Mutating a minibinder against a NarL/FixJ response regulator

A lone phenylalanine, next to a glutamate in a loop, supplied the only aromatic ring in this site on the target, a NarL/FixJ family DNA-binding response regulator from Flavobacteriales. Every verdict on binding came from a computed assessment of a predicted structure, and nothing was measured.

Target sequence: MFSKILIAEDHESSNFSVQKVLEDLAISNVGHVYYCDDAFEKLKKSLTSKFPYEVLITDLSFEEDHKKQLIKDGKELVKCCRDLCPELKVIVFSGEHRIGVIDLLFKEFGINAYVKKARSDSKELKKAIEAVYNGDTYISHDLKLPIKSANTIEFSNYDITLLKLLSDGILQKNIPKKLQEQNIYPNSLSSVEKRINAMKLALAVKNTEELIASSKNIGII

Starting 65-residue minibinder: MPEPTSIRVGFSDDGSRVLVILQYADGSFLGASRLVDDPDFDFSFEPIPADTPAEAFELTRARFR

Here is the predicted structure of the unmutated complex.
Amino acid sequence: MFSKILIAEDHESSNFSVQKVLEDLAISNVGHVYYCDDAFEKLKKSLTSKFPYEVLITDLSFEEDHKKQLIKDGKELVKCCRDLCPELKVIVFSGEHRIGVIDLLFKEFGINAYVKKARSDSKELKKAIEAVYNGDTYISHDLKLPIKSANTIEFSNYDITLLKLLSDGILQKNIPKKLQEQNIYPNSLSSVEKRINAMKLALAVKNTEELIASSKNIGII
Amino acid sequence: MPEPTSIRVGFSDDGSRVLVILQYADGSFLGASRLVDDPDFDFSFEPIPADTPAEAFELTRARFR
Repeated sequence: MFSKILIAEDHESSNFSVQKVLEDLAISNVGHVYYCDDAFEKLKKSLTSKFPYEVLITDLSFEEDHKKQLIKDGKELVKCCRDLCPELKVIVFSGEHRIGVIDLLFKEFGINAYVKKARSDSKELKKAIEAVYNGDTYISHDLKLPIKSANTIEFSNYDITLLKLLSDGILQKNIPKKLQEQNIYPNSLSSVEKRINAMKLALAVKNTEELIASSKNIGII
Repeated sequence: MPEPTSIRVGFSDDGSRVLVILQYADGSFLGASRLVDDPDFDFSFEPIPADTPAEAFELTRARFR
């Protein structure tokens, strides 16, 4: 288990939650700071010691203050700390829930875990620390499930068959006969035309030639 | 080249982009976009770290707004 952890958190209630989890894990060497600049300096000083900080647990948003800050938010803090200490493990503990923002943190900033602040986040934070110690990444369970598919279309095997026939040079009027020969349903001209038009609308293309070109570019034919 | 096991298509929030998500048999995802008005129809696919098609779509959508 990790022996020395740095916490960058400006809210006392969130800090209490983190420290309770660390107590449950028997981690006693815990540094805490309210400001990003202090977190960076504390990490930097620790690198000259026998036991440097192994993990940074940070929020993303820090409230504006009267004091000038060189490092203004948690994203910038992570970048600076990663540049200084490439082996540092980074856990973000934040209220942000937009998956695209969280994905950016993993891909561009190299974080090891993301835990969403919630009423029962202590279990998720503990799982995150354990996963990161084992060399894994972690994201809060509720963030893996929340996204509804809005206004999307899935291309079926039937749709791919139509696209392959078009790409083979089969005229749209002759596709019903090809489908009938293969016992593929629906195989009426009106059903075929309706699906081809739906695919053109979904891919924002004007004609069959553009539909075929786009489908080849995607790699589905 | 392996064939995708699932293809999902949608639009960005403002409708200016076509989004495409490909899923493969190993559970991996690729995501891409192009502008609706792009005369070349070219998609540039990137790996998307997702567990589900819906998550992959939203991560792709967020990247391209």

The binder's first strand paired, backbone to backbone, with target Ile153 and Phe155, while one of its loops lay against the target helix bearing Ser214, Asn217 and Ile218. Each mutant was made from, and compared with, the best design so far, called the parent sequence.

F43Y changed a binder loop residue that rested on target Ile218 and made a backbone hydrogen bond to Asn217. Predicted affinity rose sharply, and the mutant became the parent sequence. In a shifted pose, Tyr43 hydrogen-bonded to target Ser214 and lay against Ser214, Asn217 and Ile218. Tyrosine probably suited this partly polar patch because it added a hydroxyl while keeping the ring.

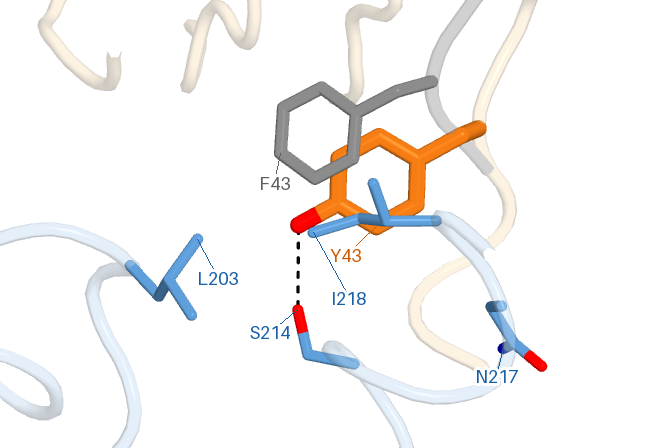
F43Y, with the old side chain gray, the new one orange, and target Leu203, Ser214, Asn217 and Ile218 blue. These views use one predicted model apiece and draw its polar contacts as dashes; the description keeps to bonds found in a majority of the models.

I7V/F45H altered binder Ile7, which nestled among target Phe155, Ile160 and Ile220, and binder Phe45, which leaned on Ile218. The mutant ranked worse. Val7 kept the strand pairing but no longer reached Ile160, and His45 found no lasting partner. Either loss of hydrophobic contact could have been responsible.

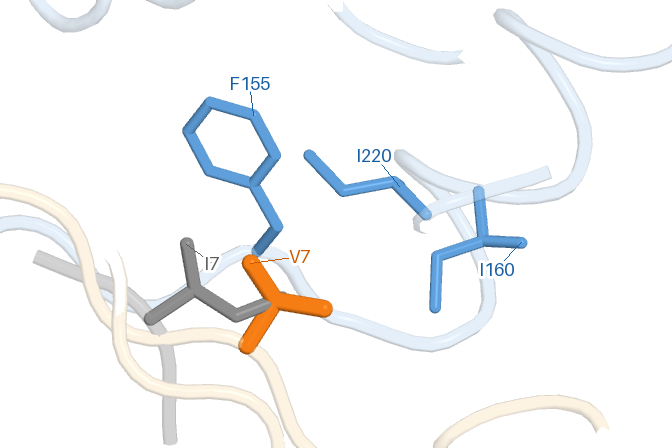
I7V beside target Phe155, Ile160 and Ile220.

S6R/I7A changed the same isoleucine along with binder Ser6, a hydrogen-bond partner of target Glu154. Computed binding went down. Arg6 formed a salt bridge with Glu154, but Ala7, though still paired through its backbone, packed only against Ile220. A methyl group was probably too small for this hydrophobic patch.

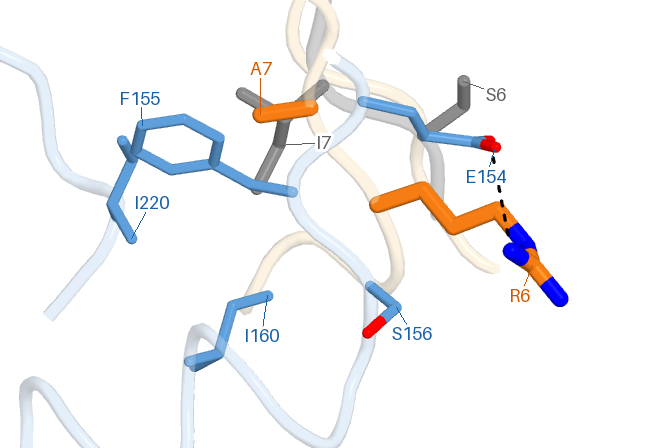
S6R/I7A with target Glu154, Phe155, Ile160 and Ile220.

E58D shortened a binder helix residue that had no stable contact with the target. The ranking hardly moved, and the parent sequence stayed. Asp58 was equally unengaged and carried the same charge, which likely explained the indifference.

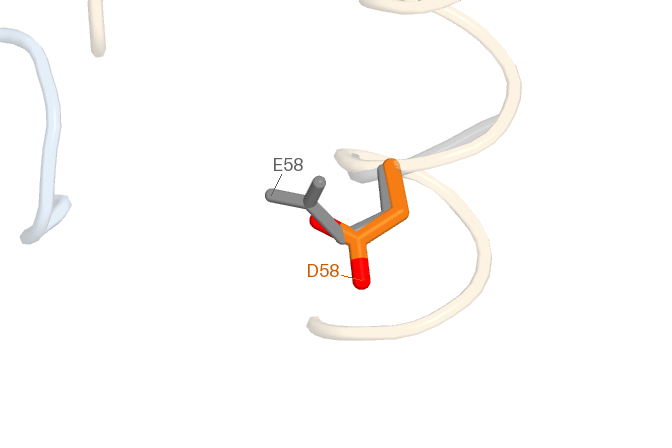
E58D, with no target residue near enough to draw.

P4Y/S6N/E58V replaced binder Pro4, which grazed target Ile220, Ser6, bonded to Glu154, and the unengaged Glu58. Predicted affinity was essentially unchanged, so none was kept. The pose shifted, Tyr4 lay against Ile220 and hydrogen-bonded to its backbone, Asn6 bonded to Glu154, and Val58 met target Ile147. Added contacts thus did not guarantee a gain.

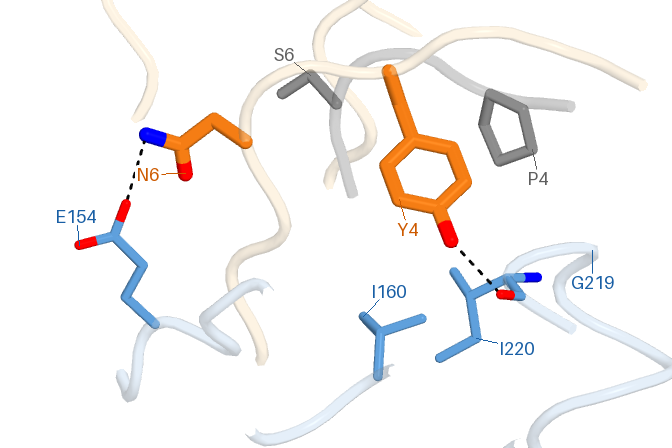
P4Y/S6N near target Glu154, Ile160, Gly219 and Ile220.

S6R/D42S exchanged binder Ser6, on target Glu154, and Asp42, which brushed Asn217. The modelled interaction got stronger, and both mutations were carried forward. Arg6 made its salt bridge with Glu154, while Ser42 still only brushed Asn217. Charge pairing was the likelier cause, although neither mutation was tested alone.

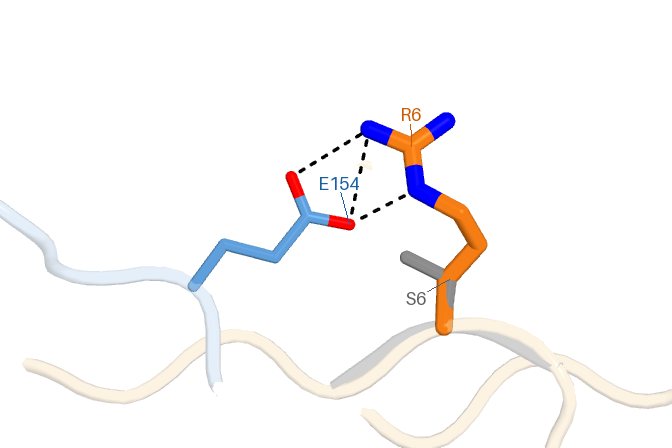
S6R opposite target Glu154.

S16N/Q23E/F45H combined changes at binder Ser16 and Gln23, neither in steady contact, with replacement of the phenylalanine on target Ile218. Computed binding dropped steeply. None of the new side chains engaged the target. Losing the Ile218 contact may have contributed, but its effect could not be separated from the other changes.

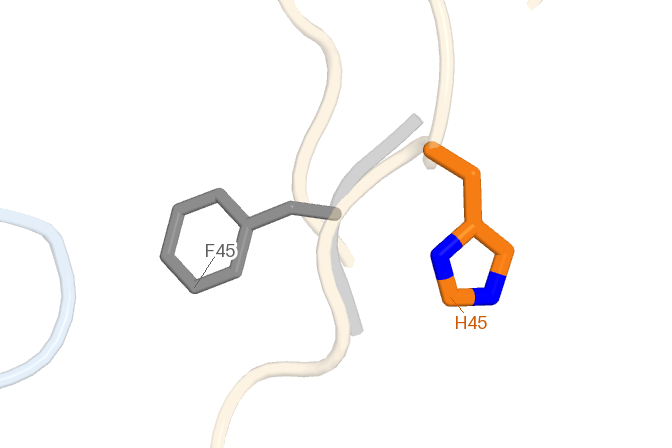
F45H, with no target residue close enough to show.

R8E/Y43E put acids in place of binder Arg8, which touched and hydrogen-bonded to target Thr152, and Tyr43, seated on Ser214, Asn217 and Ile218. This mutant ranked far worse. The pose moved, Glu43 lost hold of the helix, and Glu8 kept Thr152 but sat close to target Glu154. Both the missing ring and repulsion between like charges plausibly hurt.

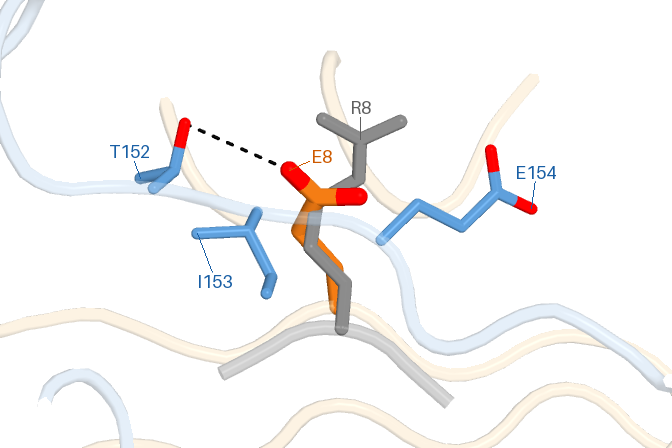
R8E alongside target Thr152, Ile153 and Glu154.

R6S/F41H/Y43F reverted the binder residues bonded to target Glu154 and Ser214, and changed Phe41, whose ring covered target Val205, Glu210 and Ser214. Predicted affinity fell a long way. His41 made no stable contact, Phe43 lacked the bond to Ser214, and Ser6 traded the salt bridge for a hydrogen bond. The damage was probably shared.

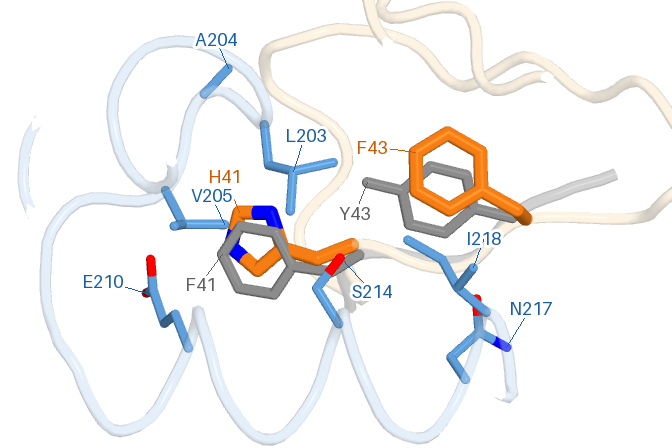
F41H/Y43F with target Val205, Glu210, Ser214, Asn217 and Ile218.

Q23E, on its own, altered a residue of the binder's second strand that had no regular target partner. The modelled interaction got weaker. Glu23 had no partner either, so the contacts offered no explanation, although the pose shifted. This mutation may therefore have contributed to the decline of S16N/Q23E/F45H.

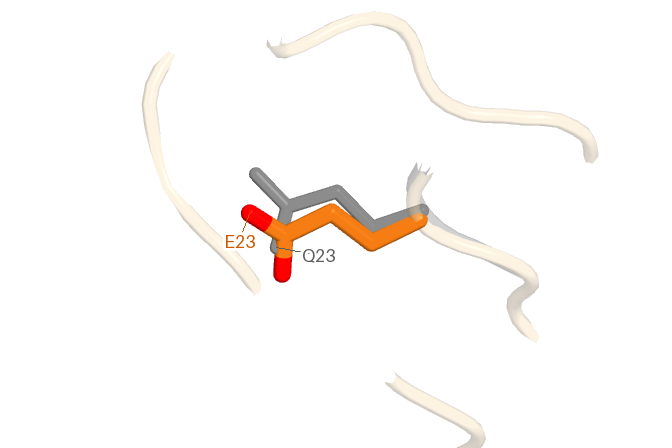
Q23E, with no target residue within drawing range.

D14E/V18L/F41N changed binder Asp14, which skimmed target Lys148, Val18, which rested on Leu203, and Phe41, over Val205, Glu210 and Ser214. Computed binding went down heavily. In an altered pose, Glu14 was free and Leu18 still met Leu203, but Asn41 retained only the backbone hydrogen bond to target Asn217. Loss of the ring was the leading suspect.

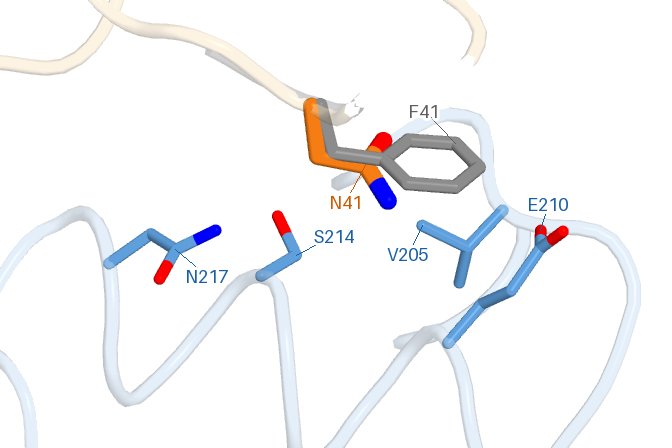
F41N facing target Val205, Glu210, Ser214 and Asn217.

R8L removed the binder arginine that hydrogen-bonded to target Thr152. Predicted affinity held about level, and the parent sequence was retained. Leu8 lay against target Glu154 instead, suggesting that the bond was dispensable or that the new packing made up for it.

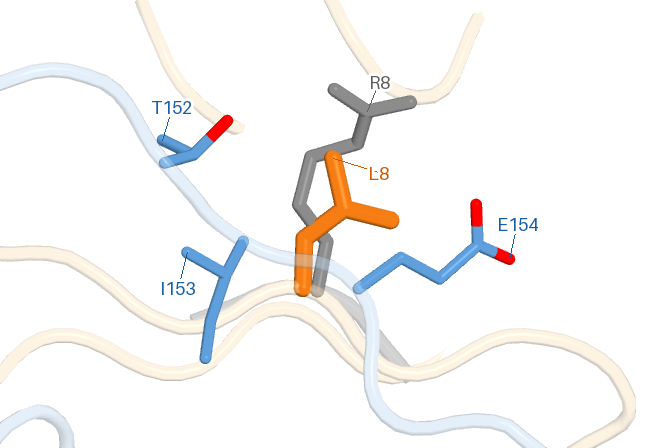
R8L next to target Thr152, Ile153 and Glu154.

P2R/R8L/F45H changed the binder's unengaged Pro2, Arg8 on target Thr152, and Phe45 on Ile218. The mutant ranked better and became the parent sequence. Arg2 made no steady contact, Leu8 again met Glu154, and this time His45 both rested on Ile218 and hydrogen-bonded to its backbone. That bond may have helped, but histidine had not formed it in earlier mutants, so its value apparently depended on the accompanying mutations.

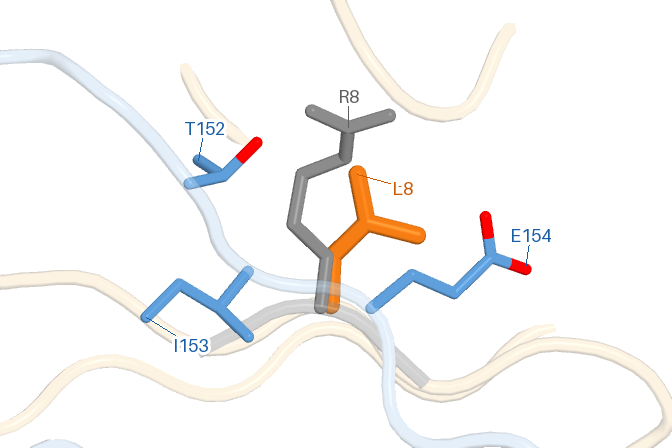
R8L, from P2R/R8L/F45H, with target Thr152, Ile153 and Glu154.

G15I/F41Y/H45T replaced binder Gly15, which grazed target Ile147, Phe41 on its helical patch, and His45, bonded to Ile218. The modelled interaction became much weaker. Ile15 reached target Pro146 and Lys148, and Tyr41 kept the ring's contacts and added a hydrogen bond to Glu210, but Thr45 scarcely reached Ile218. That loss may have dominated, though replacing a flexible glycine or burying a hydroxyl could also have been costly.

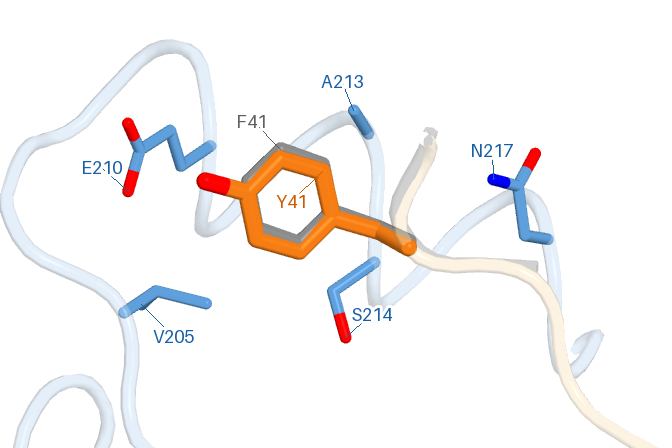
F41Y among target Val205, Glu210, Ala213, Ser214 and Asn217.

F11Y/R61A altered binder Phe11, which sat against target Ile147, Ala202 and Ala204, and Arg61, which had no lasting contact. Predicted affinity fell sharply. The pose shifted, and Tyr11 hydrogen-bonded to the backbone of target Leu201 and Ala202 while packing only against Ala204. The hydroxyl probably drew the ring out of its nonpolar seat, though R61A could not be excluded.

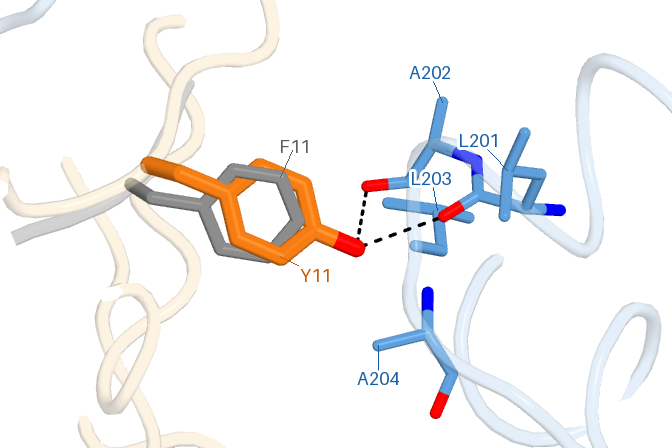
F11Y by target Leu201, Ala202, Leu203 and Ala204.

L8R/S44D/L59E restored arginine where binder Leu8 touched target Glu154, and acidified Ser44 and Leu59, both without stable contacts. Computed binding went down. Arg8 regained Thr152, His45 gained a bond to the backbone of target Asn217, and neither acid engaged the target. These contacts did not account for the decline.

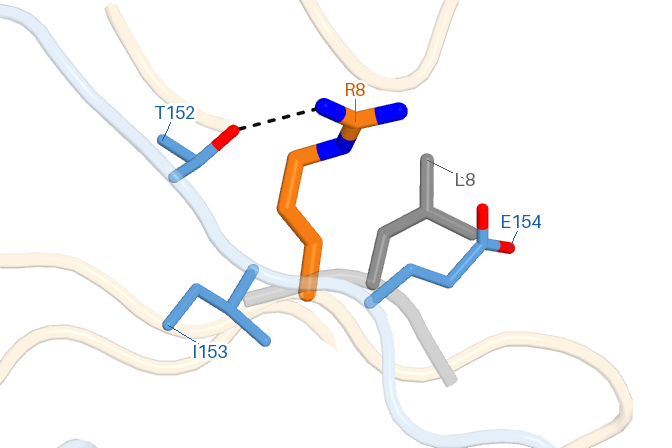
L8R near target Thr152, Ile153 and Glu154.

The best design overall carried P2R/S6R/R8L/D42S/F43Y/F45H. It ranked far better than the start, and its interface was predicted with confidence.

Final sequence: MREPTRILVGFSDDGSRVLVILQYADGSFLGASRLVDDPDFSYSHEPIPADTPAEAFELTRARFR

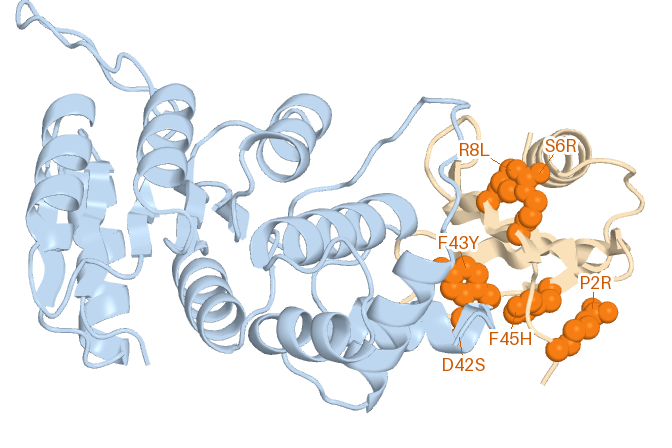
The final complex, with the target pale blue, the binder pale orange and side chains that differ from the start as orange spheres.

The predictions favored a binder strand paired with target Ile153 and Phe155 through Val9 and Ile7, with a full-sized isoleucine at position 7 and phenylalanine at 11. Against the target helix they favored two rings, phenylalanine at binder position 41 and tyrosine at 43, the latter being the only gain traced to a single mutation. Arginine at 6 appeared to complement target Glu154, position 8 accepted leucine or arginine, and position 45 seemed to need a ring that stayed on target Ile218.

The changes to avoid, judged mostly from combined mutations, were smaller side chains at binder position 7, acids at 8, 23 or 43, and polar replacements at 11 or 41. In these models an added hydroxyl paid off where it met target Ser214, but a new hydrogen bond was not in itself a sign of a better design.